Designing a minibinder against an ArsR family transcriptional regulator

The target is a bacterial ArsR family transcriptional regulator.

Target sequence: MEIDRVVHEPARLLIMAVLSKVKWADFNFLLAATGLSKGNLSKQTARLEEAGYIEIEKFFKGKVPATRYRITDQGKIALAAYWKRLTELQNSLNTEP

Starting binder sequence: SEGMTPREKAKWGIDLLIDGLKVLEGFLDVLPAYADEGIPMDPEDVRIRNAFFKRYRRLMDLLSKNELDKAAETLREMKRLYRELKARLKAKQ

Predicted complex (target, then binder):
């Protein structure tokens, strides 16, 4: 089983980890929590959405556009599988010469 | 890492990665506690959070380059920042 390269990317892993701790986050909350640049955050969230790991909901607060993010069930499964794969790799290096 | 076999380096690298991700998970548990407790992050809390995430990105970069000694040093800094923010939260509760 190969490591999930979408999840393994440090910025994307950070985003997924943050979103696993909240139900919804808006752009500014996620930006503040992750410390990423606006451009980098936009790029990484688009990649996660393409993989099906997060949901991006765009809406209006009155006439002002707004965006919120959450991890999907598929994203939660992928994050758990990533942890499991890392643990399996660690164990194999401890028990196999 | 001088004199280490490829297998020893691989083991150390994965151990550092897993430890770093565990520290990250612990740190991320502190952030919702600020919100759930209604405690605002003051400028020093924000500085520590930003410094922690910078160290996380540095850790992952160093691990990708197999710079394990520097990765270990960076991980120690992440642990210190985590403990510092956690202590600051407790002091405000």
């Amino acid at each position: 089983m190969e490591i999930d390269r979408v999840v393994h990317e440090p910025a994307r892993l950070l985003i997924m980890a943050v979103l696993s701790k909240v139900k919804w986050a808006d752009f500014n909350f996620l930006l503040a929590a992750t410390g990423l640049s606006k451009g980098n955050l936009s790029k990484q969230t688009a990649r996660l959405e393409e993989a099906g790991y997060i949901e991006i909901e765009k809406f209006f607060k009155g006439k002002v556009p707004a965006t919120r993010y959450r991890i999907t069930d598929q994203g939660k499964i992928a994050l758990a599988a990533y942890w499991k794969r890392l643990t399996e790799l660690q164990n194999s290096l401890n028990t196999e010469p | 890492s001088e004199g280490m076999t490829p297998r020893e380096k691989a083991k150390w690298g994965i151990d550092l990665l897993i430890d770093g991700l565990k520290v990250l998970e612990g740190f991320l548990d502190v952030l919702p506690a600020y919100a759930d407790e209604g405690i605002p992050m003051d400028p020093e809390d924000v500085r520590i959070r930003n410094a922690f995430f910078k160290r996380y990105r540095r850790l992952m970069d160093l691990l990708s380059k197999n710079e394990l000694d520097k990765a270990a040093e960076t991980l120690r800094e992440m642990k210190r920042l985590y403990r510092e923010l956690k202590a600051r939260l407790k002091a405000k509760q």

All structures here are computer models, and every effect on binding is predicted from them rather than measured.

Round 1. What does Phe53Ile, in the binder's second helix, do to the starting design?

Result: The change is predicted to boost binding and is carried forward. Phenylalanine rests against target Leu14, Ala33 and Thr34, while isoleucine touches Leu14 and Thr34. The smaller, branched side chain may fit more comfortably, though the contacts alone do not explain the gain.

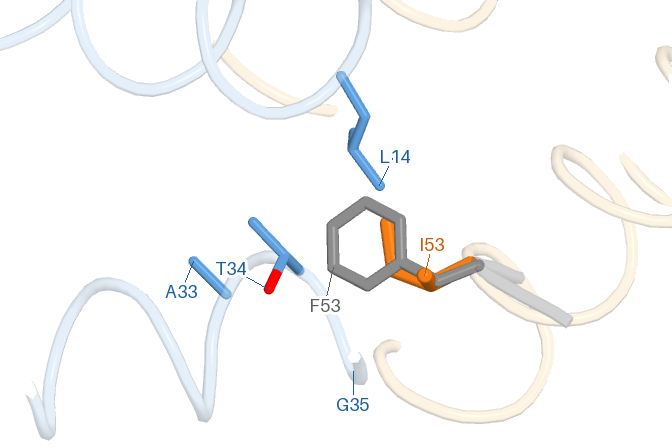
Phe53Ile, with the old side chain in gray, the new one in orange, and target Leu14, Ala33, Thr34 and Gly35 in blue. The close-ups each come from a single predicted structure, whose polar contacts are dashed; the description keeps to bonds found in a majority of the models.

Round 2. How does Leu21Phe + Ile53Ala compare with the best design so far?

Result: The pair is predicted to diminish binding sharply and is dropped. In the binder's first helix, Phe21 keeps leucine's contacts with target Leu13 and Trp83 and adds Tyr82 and Leu86. Binder Ala53 no longer reaches target Leu14, and binder Tyr56 loses its hydrogen bond to the target backbone. Either crowding by the ring or a gap left by alanine could be responsible.

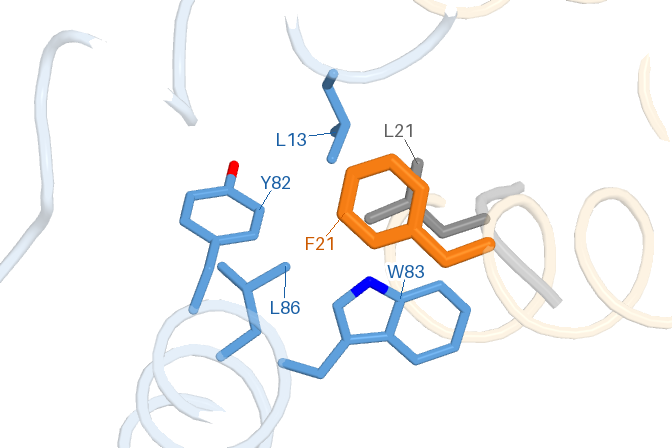
Leu21Phe beside target Leu13, Tyr82, Trp83 and Leu86.

Round 3. What happens with Tyr56Arg + Met60Gln in the second helix?

Result: Predicted binding is greatly diminished, so neither change stays. Arginine preserves tyrosine's hydrogen bond to the backbone of target Pro10 but stops packing against that residue, which glutamine still touches. Binder Ile53 also loses target Leu14. Polar side chains probably cover this nonpolar patch poorly.

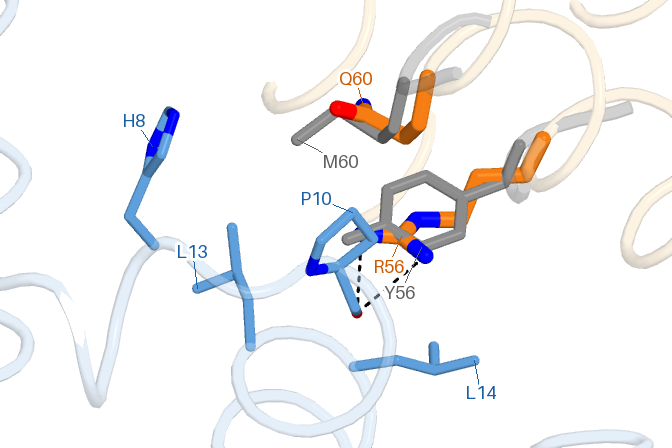
Tyr56Arg + Met60Gln with target His8, Pro10, Leu13 and Leu14.

Round 4. How does the binder fare with Pro32Ile + Lys86Arg?

Result: Together they are predicted to boost binding, and both are kept. Pro32, in the binder's first helix, has no lasting contact, whereas isoleucine lies against target Lys21 and Val22. Position 86, in the third helix, makes no stable contact before or after. Added nonpolar packing and a more regular helix are plausible causes, but neither change is tested alone.

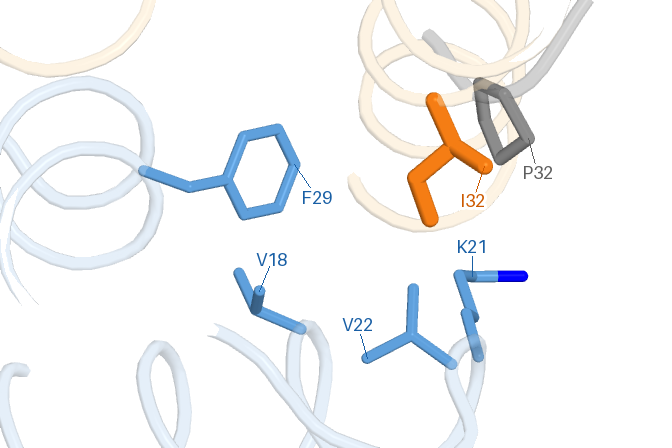
Pro32Ile near target Val18, Lys21, Val22 and Phe29.

Round 5. What follows from Arg7Met + Glu25Leu in the first helix?

Result: This combination is predicted to diminish binding severely and is set aside. Binder Arg7 hydrogen-bonds to the backbone of target Ser92 and Thr95 and leans on Leu93, while methionine only grazes Leu93 and Glu96. Binder Leu25 still meets target Lys21 but cannot form glutamate's salt bridge. Either polar loss could matter.

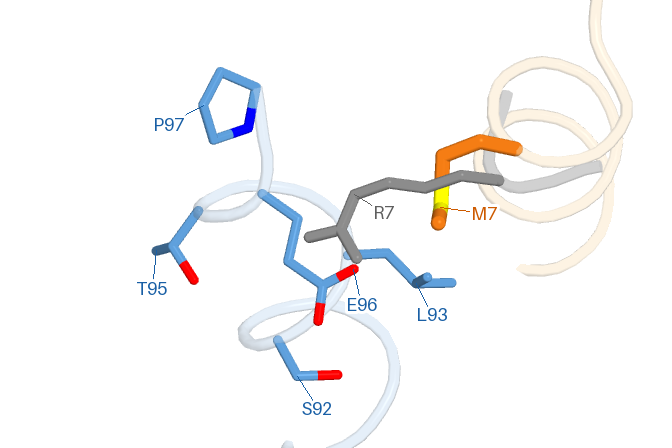
Arg7Met with target Ser92, Leu93, Thr95, Glu96 and Pro97.

Round 6. What is the effect of Ile14Leu + Glu25Ser?

Result: Predicted binding holds about level, and the best design so far stands. Binder Leu14 keeps target Leu89 and Gln90 but loses Leu86. Serine replaces the salt bridge to target Lys21 with hydrogen bonding. That bridge thus seems dispensable, which casts some suspicion on Arg7Met in round 5.

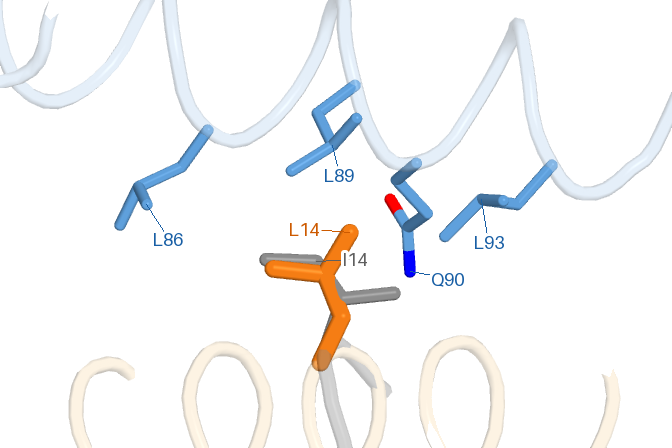
Ile14Leu among target Leu86, Leu89, Gln90 and Leu93.

Round 7. Where does Ile18Tyr + Leu28Ser, in the first helix, lead?

Result: The changes are predicted to diminish binding greatly and are discarded. Beforehand, binder Ile18 touches target Leu86 and Gln90, and binder Leu28 sits among target Leu14, Ala17, Val18 and Lys21. The variant cannot be placed reliably on the target, so its contacts are unknown. A polar serine facing this largely nonpolar surface is one possible cause.

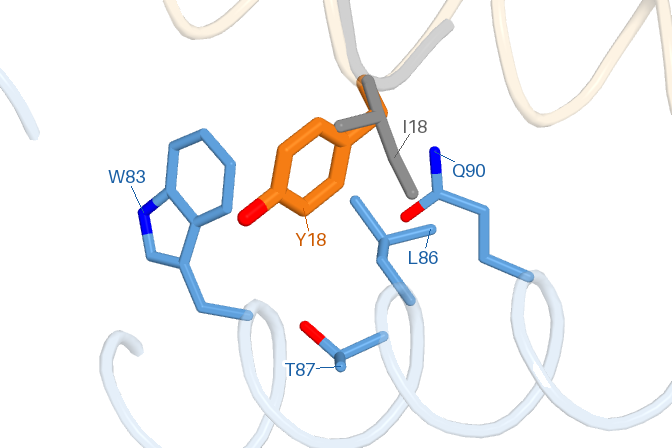
Ile18Tyr with target Trp83, Leu86, Thr87 and Gln90.

Round 8. What does Ile32Val do?

Result: Little difference in binding is predicted, and isoleucine stays. The shorter valine retains target Val22 but gives up Lys21, suggesting that this extra reach is not essential.

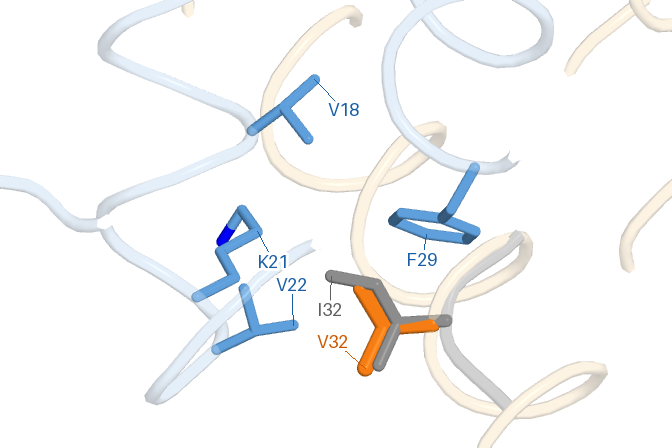
Ile32Val beside target Val18, Lys21, Val22 and Phe29.

Round 9. How does Lys11Arg + Arg57Tyr compare?

Result: A boost in binding is predicted, and both changes join the best design so far. Binder Lys11 only brushes target Leu93 and Asn94, whereas arginine presses against them and hydrogen-bonds to Asn94. In the second helix, binder Arg57 skims target Gly35, Leu36 and Asn40. Tyrosine instead settles against target Pro10, Ala11 and Leu14 and hydrogen-bonds to the Thr34 backbone. Both changes may contribute, apparently outweighing a lost hydrogen bond between binder Arg49 and the backbone of target Ala32.

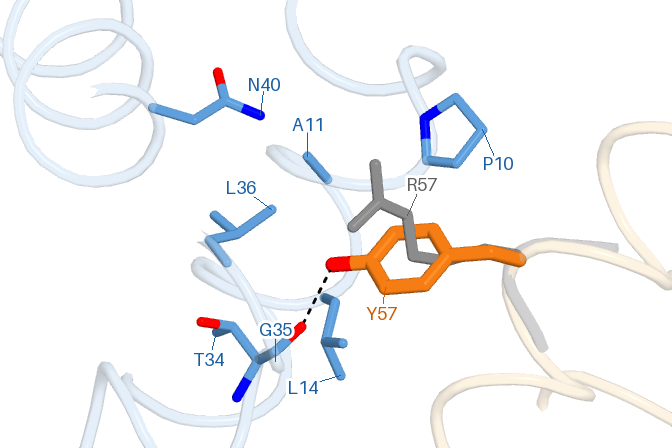
Arg57Tyr with target Pro10, Ala11, Leu14, Thr34, Gly35, Leu36 and Asn40.

Round 10. What comes of Ala10Val + Leu17Ile in the first helix?

Result: Binding is predicted to stay much the same, so the pair is not adopted. Binder positions 10 and 17 still touch target Leu93 and Leu86, respectively, although binder Ile14 loses target Leu86. Both sites seem to accept similar nonpolar residues.

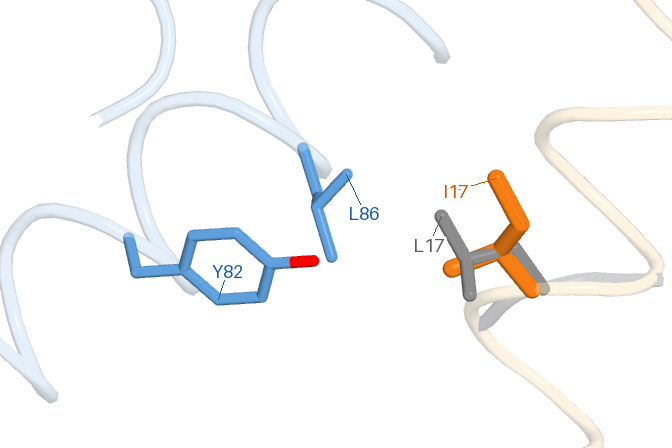
Leu17Ile next to target Tyr82 and Leu86.

Round 11. What happens with Arg11Gln?

Result: The change is predicted to leave binding about level, and arginine remains. Glutamine loses target Asn94 but stays against Leu93 and hydrogen-bonds to its backbone, perhaps trading one polar interaction for another.

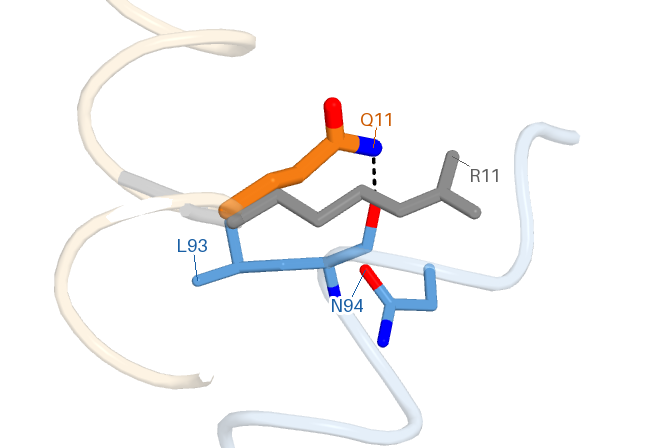
Arg11Gln beside target Leu93 and Asn94.

Round 12. How does Tyr56Phe fare?

Result: Predicted binding hardly moves, and tyrosine is retained. Removing the hydroxyl ends the hydrogen bond to the backbone of target Pro10, but the ring still covers Pro10 and Leu14. Packing therefore appears to matter more than that bond.

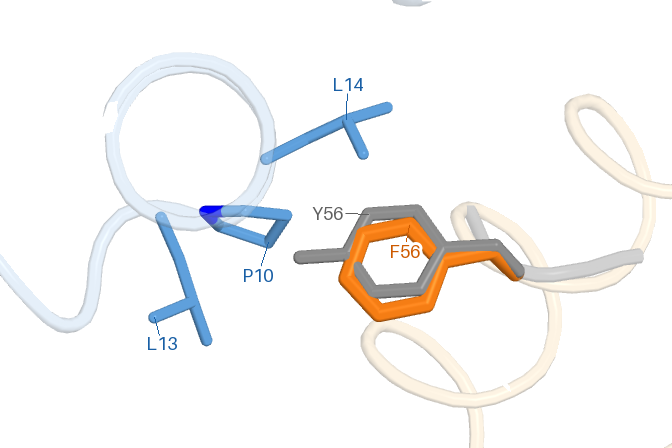
Tyr56Phe with target Pro10, Leu13 and Leu14.

Round 13. What is the effect of Leu28Ala?

Result: No clear shift in binding is predicted, so leucine stays. Alanine keeps target Lys21 but loses Leu14, Ala17 and Val18, while binder Asp29 gains packing against target Lys21. The contacts do not readily explain why so much lost packing is tolerated.

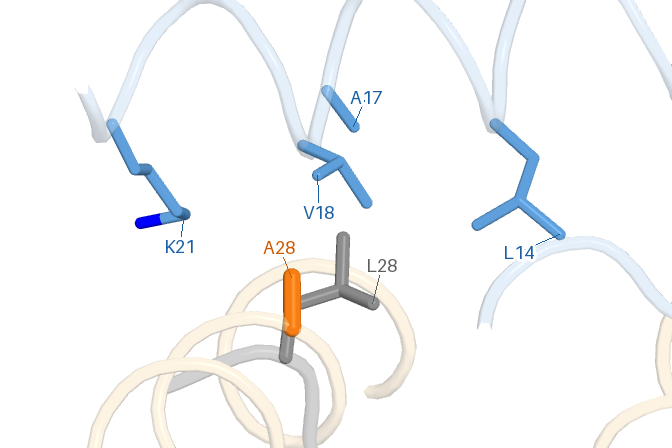
Leu28Ala facing target Leu14, Ala17, Val18 and Lys21.

Round 14. What does Phe52Tyr + Tyr56Phe do in the second helix?

Result: The pair is predicted to be roughly neutral for binding and is not kept. Neither residue at binder position 52 engages the target steadily. Binder Phe56 again covers target Pro10 and Leu14 without the hydrogen bond, and binder Tyr57 adds packing against target Thr34.

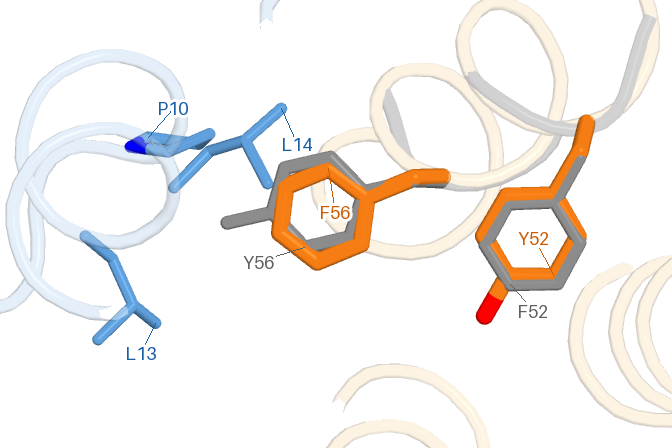
Phe52Tyr + Tyr56Phe with target Pro10, Leu13 and Leu14.

Round 15. What follows from Ile18Tyr + Glu25Asn?

Result: Predicted binding is essentially unchanged, and the best design so far stands. Tyrosine keeps target Gln90 and exchanges Leu86 for Trp83. Asparagine touches target Lys21 without the salt bridge. Tolerance of tyrosine here points toward Leu28Ser as the trouble in round 7, although the surrounding design now differs.

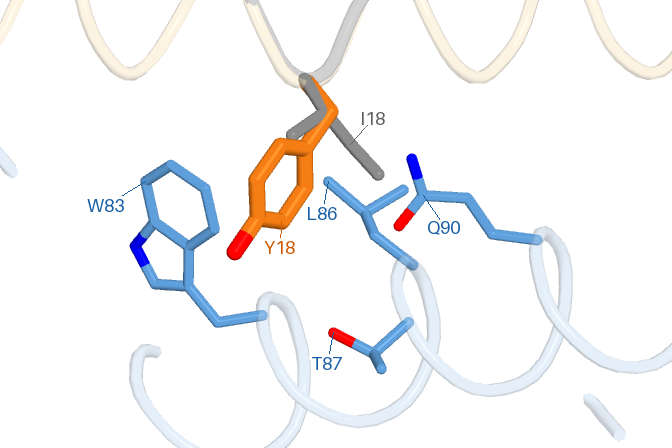
Ile18Tyr near target Trp83, Leu86, Thr87 and Gln90.

Round 16. How does Lys22His + Leu28Val compare?

Result: Binding is predicted to remain similar, and neither change is taken up. In the first helix, histidine rests on target Trp83, which lysine only grazes. Valine holds target Val18 and Lys21 but loses Leu14 and Ala17. These effects may cancel, or both may be small.

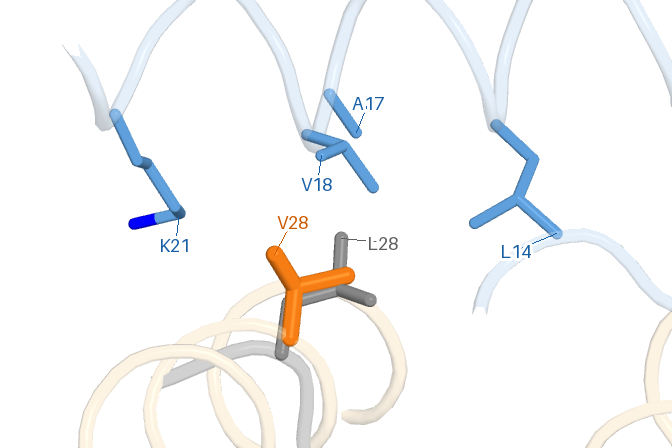
Leu28Val with target Leu14, Ala17, Val18 and Lys21.

The best design overall comes from round 9 and carries Lys11Arg + Pro32Ile + Phe53Ile + Arg57Tyr + Lys86Arg. Together these changes are predicted to boost binding greatly over the start, with a confidently modelled interface.

Final binder sequence: SEGMTPREKARWGIDLLIDGLKVLEGFLDVLIAYADEGIPMDPEDVRIRNAFIKRYYRLMDLLSKNELDKAAETLREMKRLYRELRARLKAKQ

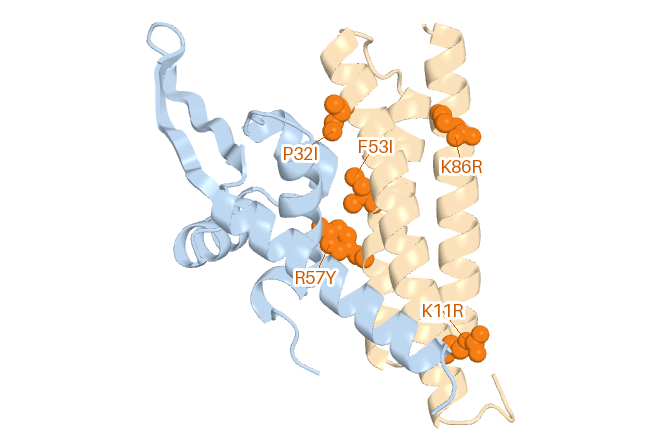
The final complex, with the target in pale blue, the binder in pale orange and side chains that differ from the start as orange spheres.

Against this target, the predictions favor a nonpolar face on two helices, edged with polar contacts. On the first helix, binder Ile14, Leu17, Ile18 and Leu21 cover the target surface around Trp83, Leu86 and Leu89, while isoleucine or valine at position 32 reaches target Val22. At the edges, binder Arg7 hydrogen-bonds to the target backbone, position 11 accepts arginine or glutamine, and binder Asp15 and Asp29 pair with target Gln90 and Lys21. On the second helix, the predictions favor isoleucine over phenylalanine at 53, with an aromatic ring at 56, tyrosine at 57 and methionine at 60 around target Pro10 and Leu14.

The predictions argue against replacing the polar residues at binder positions 7 and 25 with nonpolar ones, putting strongly polar residues at 56 and 60, or combining phenylalanine at 21 with alanine at 53. Position 28 tolerates smaller nonpolar side chains, but serine there is suspect. Each of these warnings rests on paired changes, so none singles out one residue with certainty.